Scientist: Which surface of the target, a DUF2507 domain-containing protein, does this antibody Fv cover?

Colleague: A patch of helices, strand edges and loops, together with the C-terminal tail, where charged side chains mingle with hydrophobic ones. The structures and outcomes are all computed, and no experiment confirms them.

Scientist: The target sequence is: MSKNKVDIESLQDISLNAFAYELLREELLSDLIGKELNEILYWAGRNLARKYPLETIEEMIHFFEKAGWGTLSIIEHKRREMHFQLTGPLIIEREKQKRHSSYQLEAGFIAEQIQRQRNVVAESYEEQKKRSDSITFLVKWDVKDIIEV

The starting binder, numbered sequentially along each chain, is: VH: QVQLVQSGAEVKKPGSSVKVSCKASGGTLRNYRVSWVRQAPGQGLEWMGGIVVIYGTTNYAQKFQGRVTITADESTSTAYMELSSLRSEDTAVYYCARSSFLYNPSSDDYSEAMDIWGQGTTVTVSS VL: QSALTQPASVSASPGQSITISCTGTSSDSKYDMEISWYQQHPGKAPKLLIFDDSGRRSGVSHRFSGSKSGNTASLTISGLQAEDEADYYCASLDPFNRFVFGTGTKVTVL

Structure prediction before any mutation:
């Protein structure tokens, strides 16, 4: 077991109140980072993906559930892009409270995982539709420059 | 010219494992996906899985999940496929292939395809 | 799991043209992945012919052409020659980034 990684299996039977999670994610983290929140969370999401590399989209979906991020699903898969949808009760609640929540952590995480899985250069863009109870991630990629020797 | 050279034919008993190697000569595997594809006698091609070598990221066909392990050693430009709990229906020719992103002038875009193939390795599972 | 369906066999006389179809299980525009085509002679490894629906691999004869319309891709071999007698496979990624081969088509030159 990596010394710097949380052991997900050891925690699977432990539950926390939603308030505890939301207090850290939606209030404390936002207050500590401030106006740079989106940029820092995107980078942090990419770095987190490097610490928890996932080999498949199924593993990504599972990780989202275990991390309390919500239910992730594929809604489109085209030549140079994928669309993911994220749903869940916390996402619905944040929308009801009219919070301007950032999902850049998830966006960066998805981008890095797809980059590693497809061997591409990937970026992910979150889309929050008005009055929607879901978040969409548009993942786009380009071919890597490969220098052959 | 890049060539993929695979290890020699193998005869195995049911319940054992086989590990097939795939070595690149005249090039590298580092920046590429290497796939393993098998073909049972008289049957079609069947993708088993692959590895993005630089990241070590693997993806397996659901049929083989839990029985196949794909690895790579970029220092020797060699990929490996190990298939465990062998059965008679695992008798097949096993190919490795290196994917490349190839440019299509008609679309002005790139697409991934299995561009370079090894010669194949016959694995026979018999009691 | 996605599947790519091809006719089991196609035959024609030398000089004729043939077309091999490769049909996905969904015509939904949300799943639009490019097709590659492979040729395999008996006892030999597969060889890439066409990528990106229509792109011809360097060194492949201009007699081979590919196209795609909706959920059906096509490989056309014009001016059929004896050496074209082989098995042909289409391939694509499924929604979960796994490669999937088509069922294969045996081409016979009469």
């Amino acid at each position: 077991m990596s010394k710097n990684k949380v052991d997900i299996e050891s925690l699977q039977d432990i539950s926390l109140n939603a308030f505890a999670y939301e207090l850290l994610r939606e209030e404390l983290l936002s207050d500590l980072i401030g106006k740079e929140l989106n940029e820092i969370l995107y980078w942090a999401g990419r770095n987190l993906a490097r610490k928890y590399p996932l080999e498949t989209i199924e593993e990504m979906i599972h990780f989202f559930e275990k991390a309390g991020w919500g239910t992730l699903s594929i809604i489109e898969h085209k030549r140079r892009e994928m669309h993911f949808q994220l749903t869940g009760p916390l996402i619905i609640e944040r929308e009801k409270q009219k919070r301007h929540s950032s999902y850049q952590l998830e966006a960066g995480f998805i981008a890095e995982q797809i980059q590693r899985q497809r061997n591409v250069v990937a970026e992910s863009y979150e889309e929050q539709k008005k009055r929607s109870d879901s978040i969409t991630f548009l993942v786009k990629w380009d071919v890597k420059d490969i220098i052959e020797v | 010219q890049v060539q993929l050279v695979q290890s020699g034919a193998e005869v195995k008993k049911p319940g054992s494992s086989v590990k097939v190697s795939c070595k690149a000569s005249g090039g590298t595997l580092r920046n590429y996906r290497v796939s393993w594809v098998r073909q049972a006698p008289g049957q079609g091609l069947e993708w088993m899985g692959g590895i993005v070598v630089i990241y070590g990221t693997t993806n397996y066909a659901q049929k083989f999940q839990g029985r196949v392990t794909i690895t790579a050693d970029e220092s020797t430009s060699t990929a490996y496929m190990e298939l465990s709990s062998l059965r008679s229906e695992d008798t097949a020719v096993y190919y490795c292939a290196r994917s490349s992103f190839l440019y299509n002038p008609s679309s002005d875009d790139y697409s991934e395809a299995m561009d370079i193939w090894g010669q194949g390795t016959t694995v026979t599972v018999s009691s | 799991q996605s599947a790519l369906t091809q006719p089991a066999s196609v035959s024609a006389s030398p000089g004729q043209s043939i077309t091999i179809s490769c049909t996905g299980t969904s015509s939904d525009s949300k799943y639009d992945m490019e097709i590659s085509w492979y040729q395999q002679h008996p006892g030999k490894a597969p060889k890439l012919l066409i990528f990106d629906d229509s792109g011809r691999r360097s060194g492949v004869s201009h007699r081979f052409s590919g196209s795609k319309s909706g959920n059906t891709a096509s490989l056309t071999i014009s001016g059929l020659q004896a050496e074209d007698e082989a098995d042909y496979y289409c391939a694509s990624l499924d929604p979960f980034n796994r490669f999937v081969f088509g069922t294969g088509t045996k081409v016979t030159v009469l």

The first mutant combines heavy T57M and F101L. T57 rests against target E55, R116 and Q117, and F101 against V120 and V143. Is binding tightened or loosened?

Colleague: Loosened, the prediction suggests. Neither new side chain can be placed reliably, so the contacts offer no explanation, and this pair cannot separate the two effects.

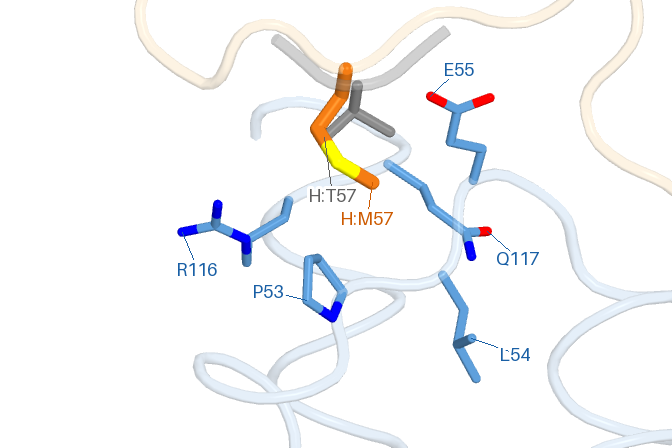
Heavy T57M near target E55, R116 and Q117, with the old side chain gray, the new one orange and target residues blue. In every panel, a dashed line is a polar contact in that particular model; the discussion ignores those that don't recur across predictions.

Scientist: Does heavy F101L alone, changing the ring on target V120 and V143, improve recognition?

Colleague: No, predicted recognition worsens. The pose is again uncertain, but leucine may be too small to span both valines.

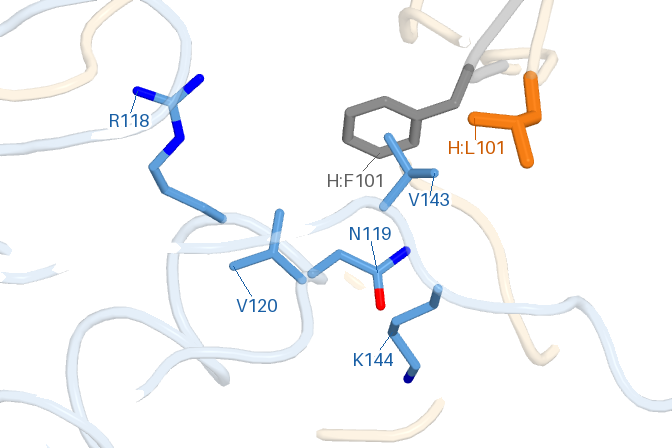
Heavy F101L near target V120 and V143.

Scientist: Next come heavy G27T and Y55R. G27 grazes target V149. Y55 lies against R116, hydrogen-bonds to it through the backbone, and also bonds to K144. Does the pair impair binding?

Colleague: Yes, predicted binding is badly impaired, with no dependable pose. An arginine beside target R116 and K144 could be repelled, though G27T may contribute too.

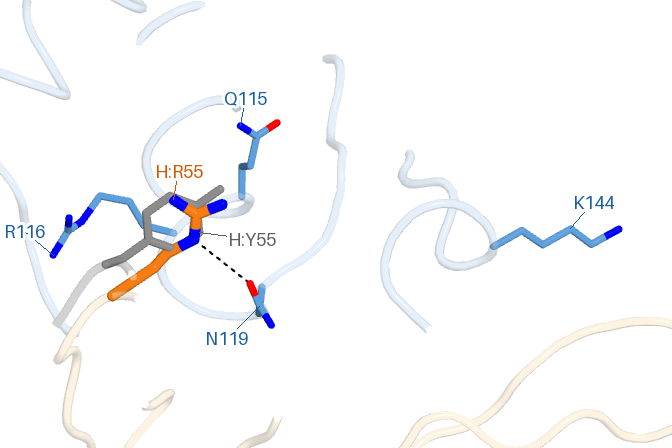
Heavy Y55R near target R116 and K144.

Scientist: True or false: heavy Y55D, replacing that same tyrosine beside target R116 and K144, strengthens binding.

Colleague: False; predicted binding gets much weaker, and the pose is unresolved. Even a complementary charge cannot stand in for tyrosine, so I infer that the ring's packing matters more than charge here.

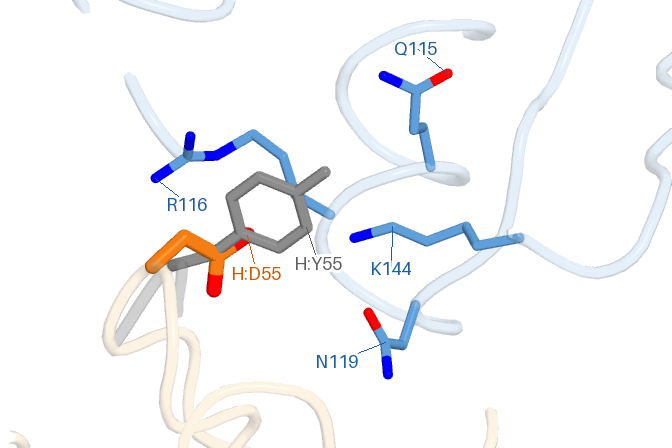
Heavy Y55D laid onto the earlier design's pose, near target R116 and K144.

Scientist: Heavy Y103, in CDR-H3, has no steady contact with the target. Would Y103K bind better or worse than the starting design?

Colleague: Better, as modelled, and it becomes the current lead. K103 packs against target I146 and E148, and both it and heavy F101 form backbone-to-backbone hydrogen bonds with I147. Heavy N31 and Y32 let go of I146, and Y32 loses its bond to E148. The flexible lysine may suit the acidic tail and let CDR-H3 pair with its backbone.

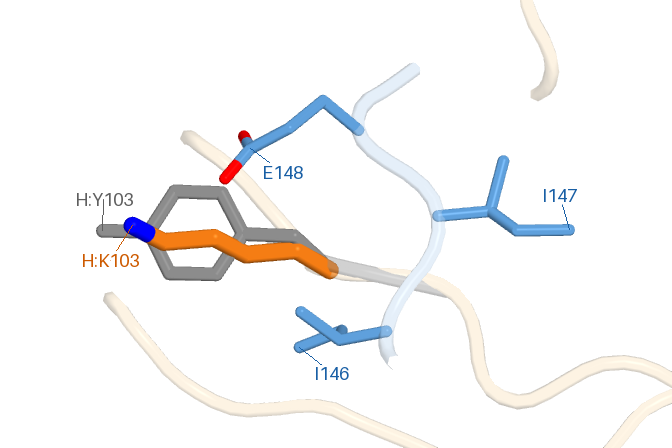
Heavy Y103K near target I146, I147 and E148.

Scientist: Light K30 touches target E76 and pairs backbones with H77. With K30R, is binding tightened or loosened?

Colleague: Seemingly neither, in the prediction. Arginine keeps the same contacts, as one long, positive side chain might when replacing another. The current lead keeps lysine.

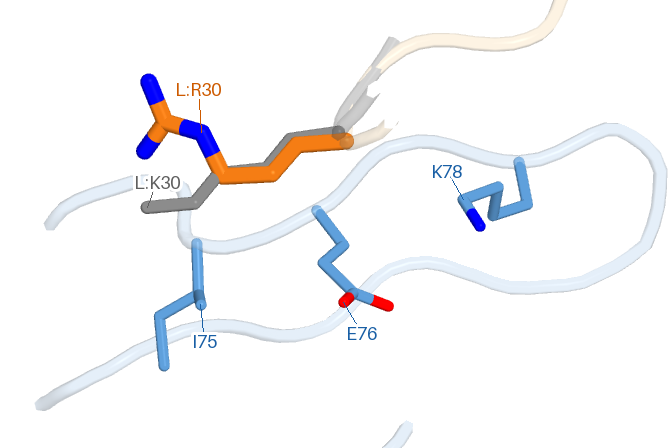
Light K30R near target I75, E76 and K78.

Scientist: Now take heavy F101L with light R56K. In the current lead, F101 covers target V120 and V143 and bonds to the I147 backbone, while R56 brushes V149. Does recognition improve?

Colleague: No, it is predicted to worsen. L101 keeps only V143, K56 makes no stable contact, and heavy S100 and L102 come away from I147. The ring probably helps seat the loop against the tail. That fits the earlier result for F101L alone, although R56K could play a part.

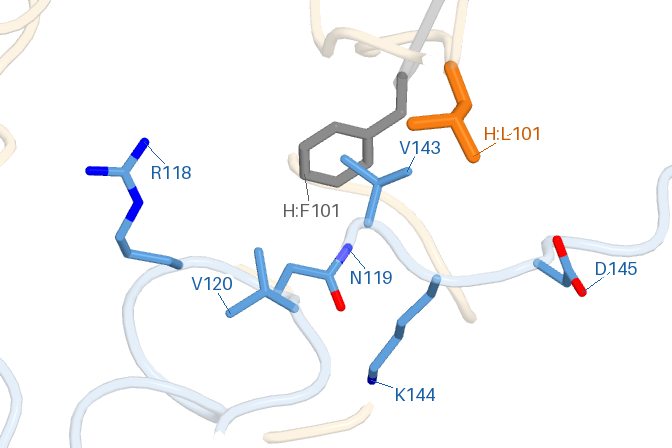
Heavy F101L near target V120 and V143.

Scientist: What about heavy Y110F with light R98L? Y110 packs against target R80, V143 and I146, with hydrogen bonds to R80 and D142. R98 forms a salt bridge with E58. Is binding impaired?

Colleague: Yes, severely, according to the prediction. F110 retains only V143, L98 has no lasting contact, and heavy K103 loses its backbone bond to I147. Removing the hydroxyl and the charge plausibly costs polar anchors on both chains, but I cannot apportion the loss.

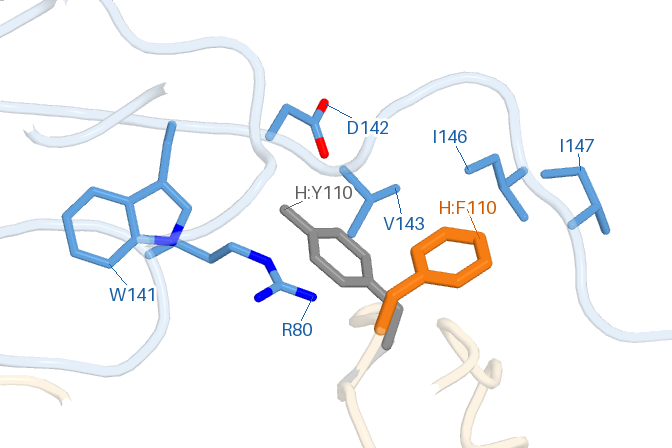
Heavy Y110F near target R80, D142, V143 and I146.

Scientist: Heavy Y32 only skims target N119, and heavy Y110 has those contacts with R80, D142, V143 and I146. True or false: Y32W with Y110M strengthens binding.

Colleague: False; computed binding is far weaker, and neither residue has a trustworthy pose. Methionine, like phenylalanine, lacks the hydroxyl that could bond to target D142. That hints at a need for tyrosine, but both replacements come with a second mutation.

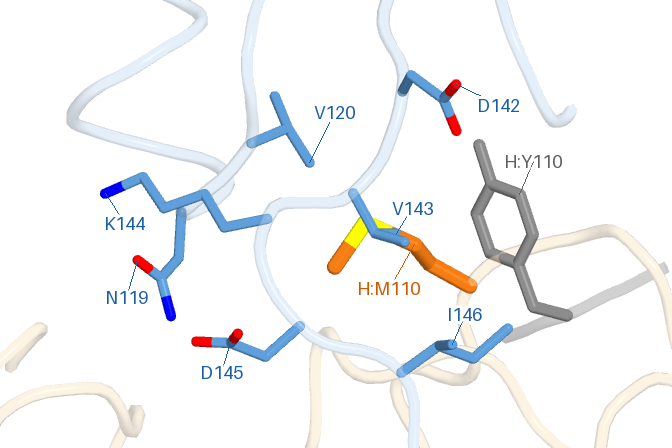
Heavy Y110M laid onto the earlier design's pose, near target D142, V143 and I146.

Scientist: Another mutant has heavy Y32Q, at that slight contact with target N119, and light Y31I, where the ring leans on target H77. Would it bind better or worse than the current lead?

Colleague: Worse, by the prediction. Both new residues keep those contacts, but light M33 and P95 lose theirs with H77, and light D32 loses a backbone bond to R79. Branched isoleucine might unsettle the light-chain loops, though Y32Q could also be responsible.

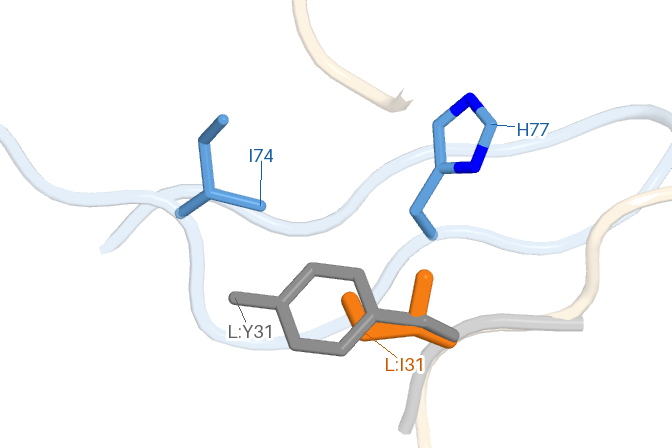
Light Y31I near target I74 and H77.

Scientist: Suppose light K30R comes with light D94N. K30 meets target E76 and the H77 backbone, and D94 just reaches H77. Is binding tightened or loosened?

Colleague: Tightened, by the look of the model, and both mutations enter the current lead. R30 adds a hydrogen bond to the backbone of target I75. N94 has no steady contact, but neighboring light P95 trades its hydrogen bond to H77 for packing, and heavy T58 gains a backbone bond to E55. Since K30R alone changes little, the gain likely involves D94N, alone or in combination, perhaps through a shift in the loops.

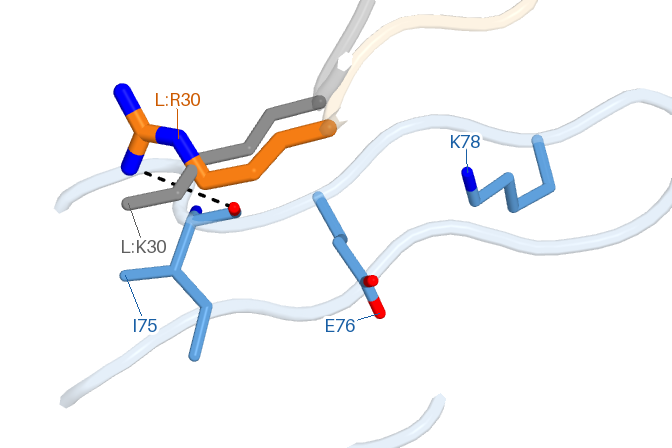
Light K30R near target I75, E76 and K78.

Scientist: Light R30 now touches target E76 and bonds to the backbones of I75 and H77. Does R30M improve recognition?

Colleague: No, predicted recognition worsens sharply. M30 keeps only the backbone bond to H77, and light D32 and M33 lose their hold on that histidine. Lysine and arginine both serve here, so a positive, hydrogen-bonding tip near target E76 appears to matter more than length alone.

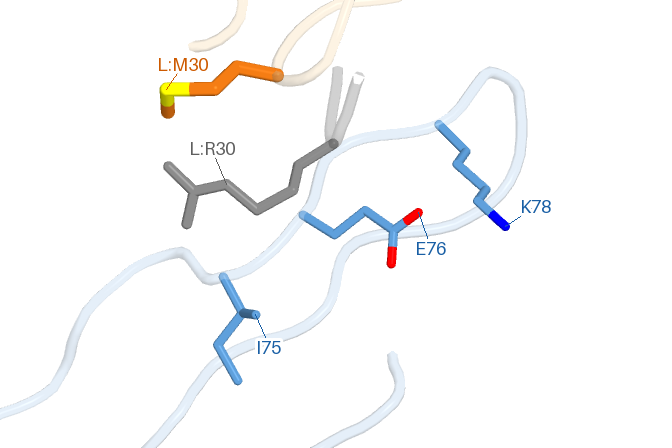
Light R30M near target I75, E76 and K78.

Scientist: Heavy I54 makes a glancing contact with target N119, and light E34 packs against target R79. Does I54R with E34P impair binding?

Colleague: No, it improves predicted binding, and both join the current lead. R54 forms a salt bridge with target D145, which heavy N31 now touches too, although heavy Y55 loses its bond to K144. P34 still packs against R79. The new charge pair and a stiffer CDR-L1 are both plausible reasons, and this mutant cannot distinguish them.

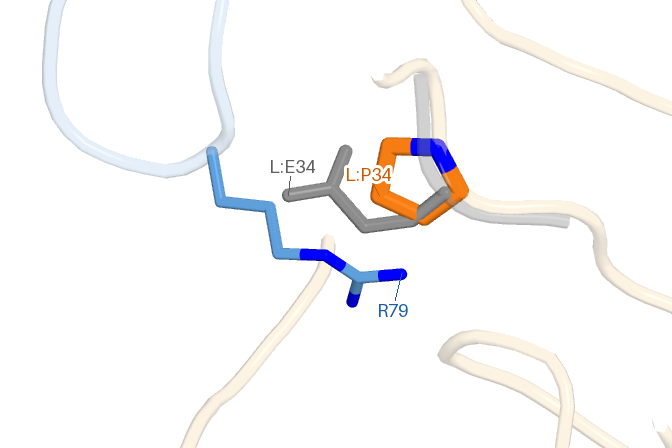
Light E34P near target R79.

Scientist: True or false: light P34N, replacing the proline that lies against target R79, strengthens binding.

Colleague: False; modelled binding gets weaker. N34 hydrogen-bonds to R79 instead of packing on it, and the salt bridge between heavy R54 and target D145 disappears. Proline's shape or rigidity may help maintain the overall pose.

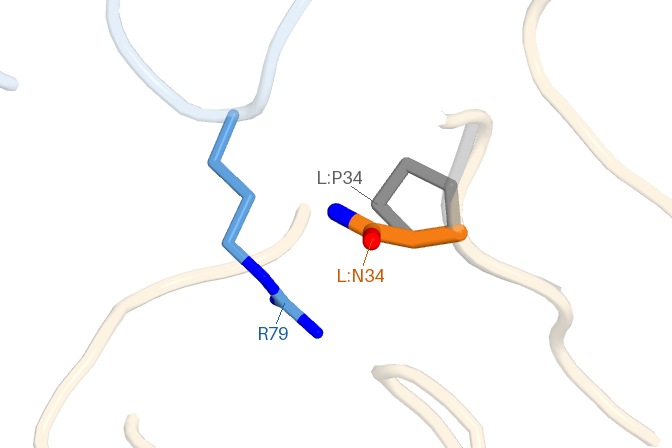
Light P34N near target R79.

Scientist: Light L93 is in marginal contact with target R118. Would L93E bind better or worse than the current lead?

Colleague: Worse, the prediction says. E93 does form a salt bridge with R118, but heavy T57 loses its packing on target E55, and heavy T58 its backbone bond there. The bridge may not repay those losses and the cost of taking a charge out of water.

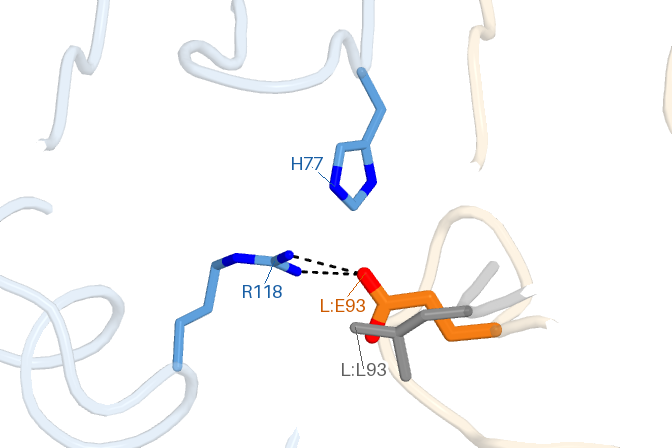
Light L93E near target H77 and R118.

Scientist: Light D52 packs against target R79 and forms a salt bridge with it. With D52W, is binding tightened or loosened?

Colleague: Greatly loosened, as computed. W52 still touches R79 but cannot pair with its charge, and heavy R54 also loses its bridge to target D145. The missing charge, the added bulk or both could be shifting the binder.

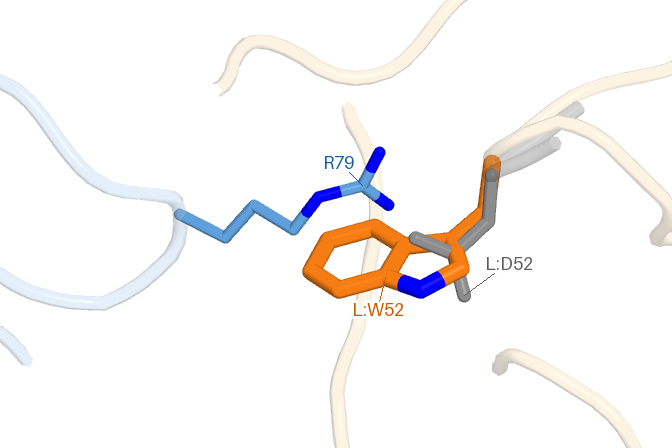
Light D52W near target R79.

Scientist: Which design ranks best overall?

Colleague: The one carrying heavy I54R and Y103K with light K30R, E34P and D94N. It is predicted to bind far better than the starting design, with a confidently modelled interface.

Its sequence is: VH: QVQLVQSGAEVKKPGSSVKVSCKASGGTLRNYRVSWVRQAPGQGLEWMGGIVVRYGTTNYAQKFQGRVTITADESTSTAYMELSSLRSEDTAVYYCARSSFLKNPSSDDYSEAMDIWGQGTTVTVSS VL: QSALTQPASVSASPGQSITISCTGTSSDSRYDMPISWYQQHPGKAPKLLIFDDSGRRSGVSHRFSGSKSGNTASLTISGLQAEDEADYYCASLNPFNRFVFGTGTKVTVL

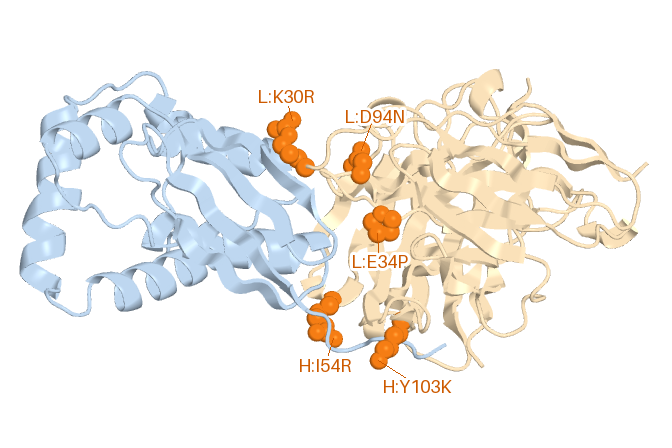
The whole final complex, with the target pale blue, the binder pale orange and side chains that differ from the start as orange spheres.

Scientist: So what does this target want from a binder?

Colleague: On the heavy chain, the predictions favor aromatic rings at Y55, against target R116, and F101, across V120 and V143. They favor lysine at 103, with CDR-H3 pairing against the I147 backbone. With less certainty, since these positions change only alongside others, they favor Y110 for packing and bonding to D142, and R54 opposite D145.

On the light chain, they favor a positive residue at 30 beside target E76, a small acid at 52 facing R79, and proline over asparagine at 34. N94 and the bridge from R98 to target E58 also look worth keeping, though neither is tested alone.

They argue against shrinking heavy F101, putting a charge at heavy 55 or light 93, and placing a hydrophobic residue at light 30 or 52. A new salt bridge or hydrogen bond can still accompany weaker predicted binding when contacts elsewhere give way.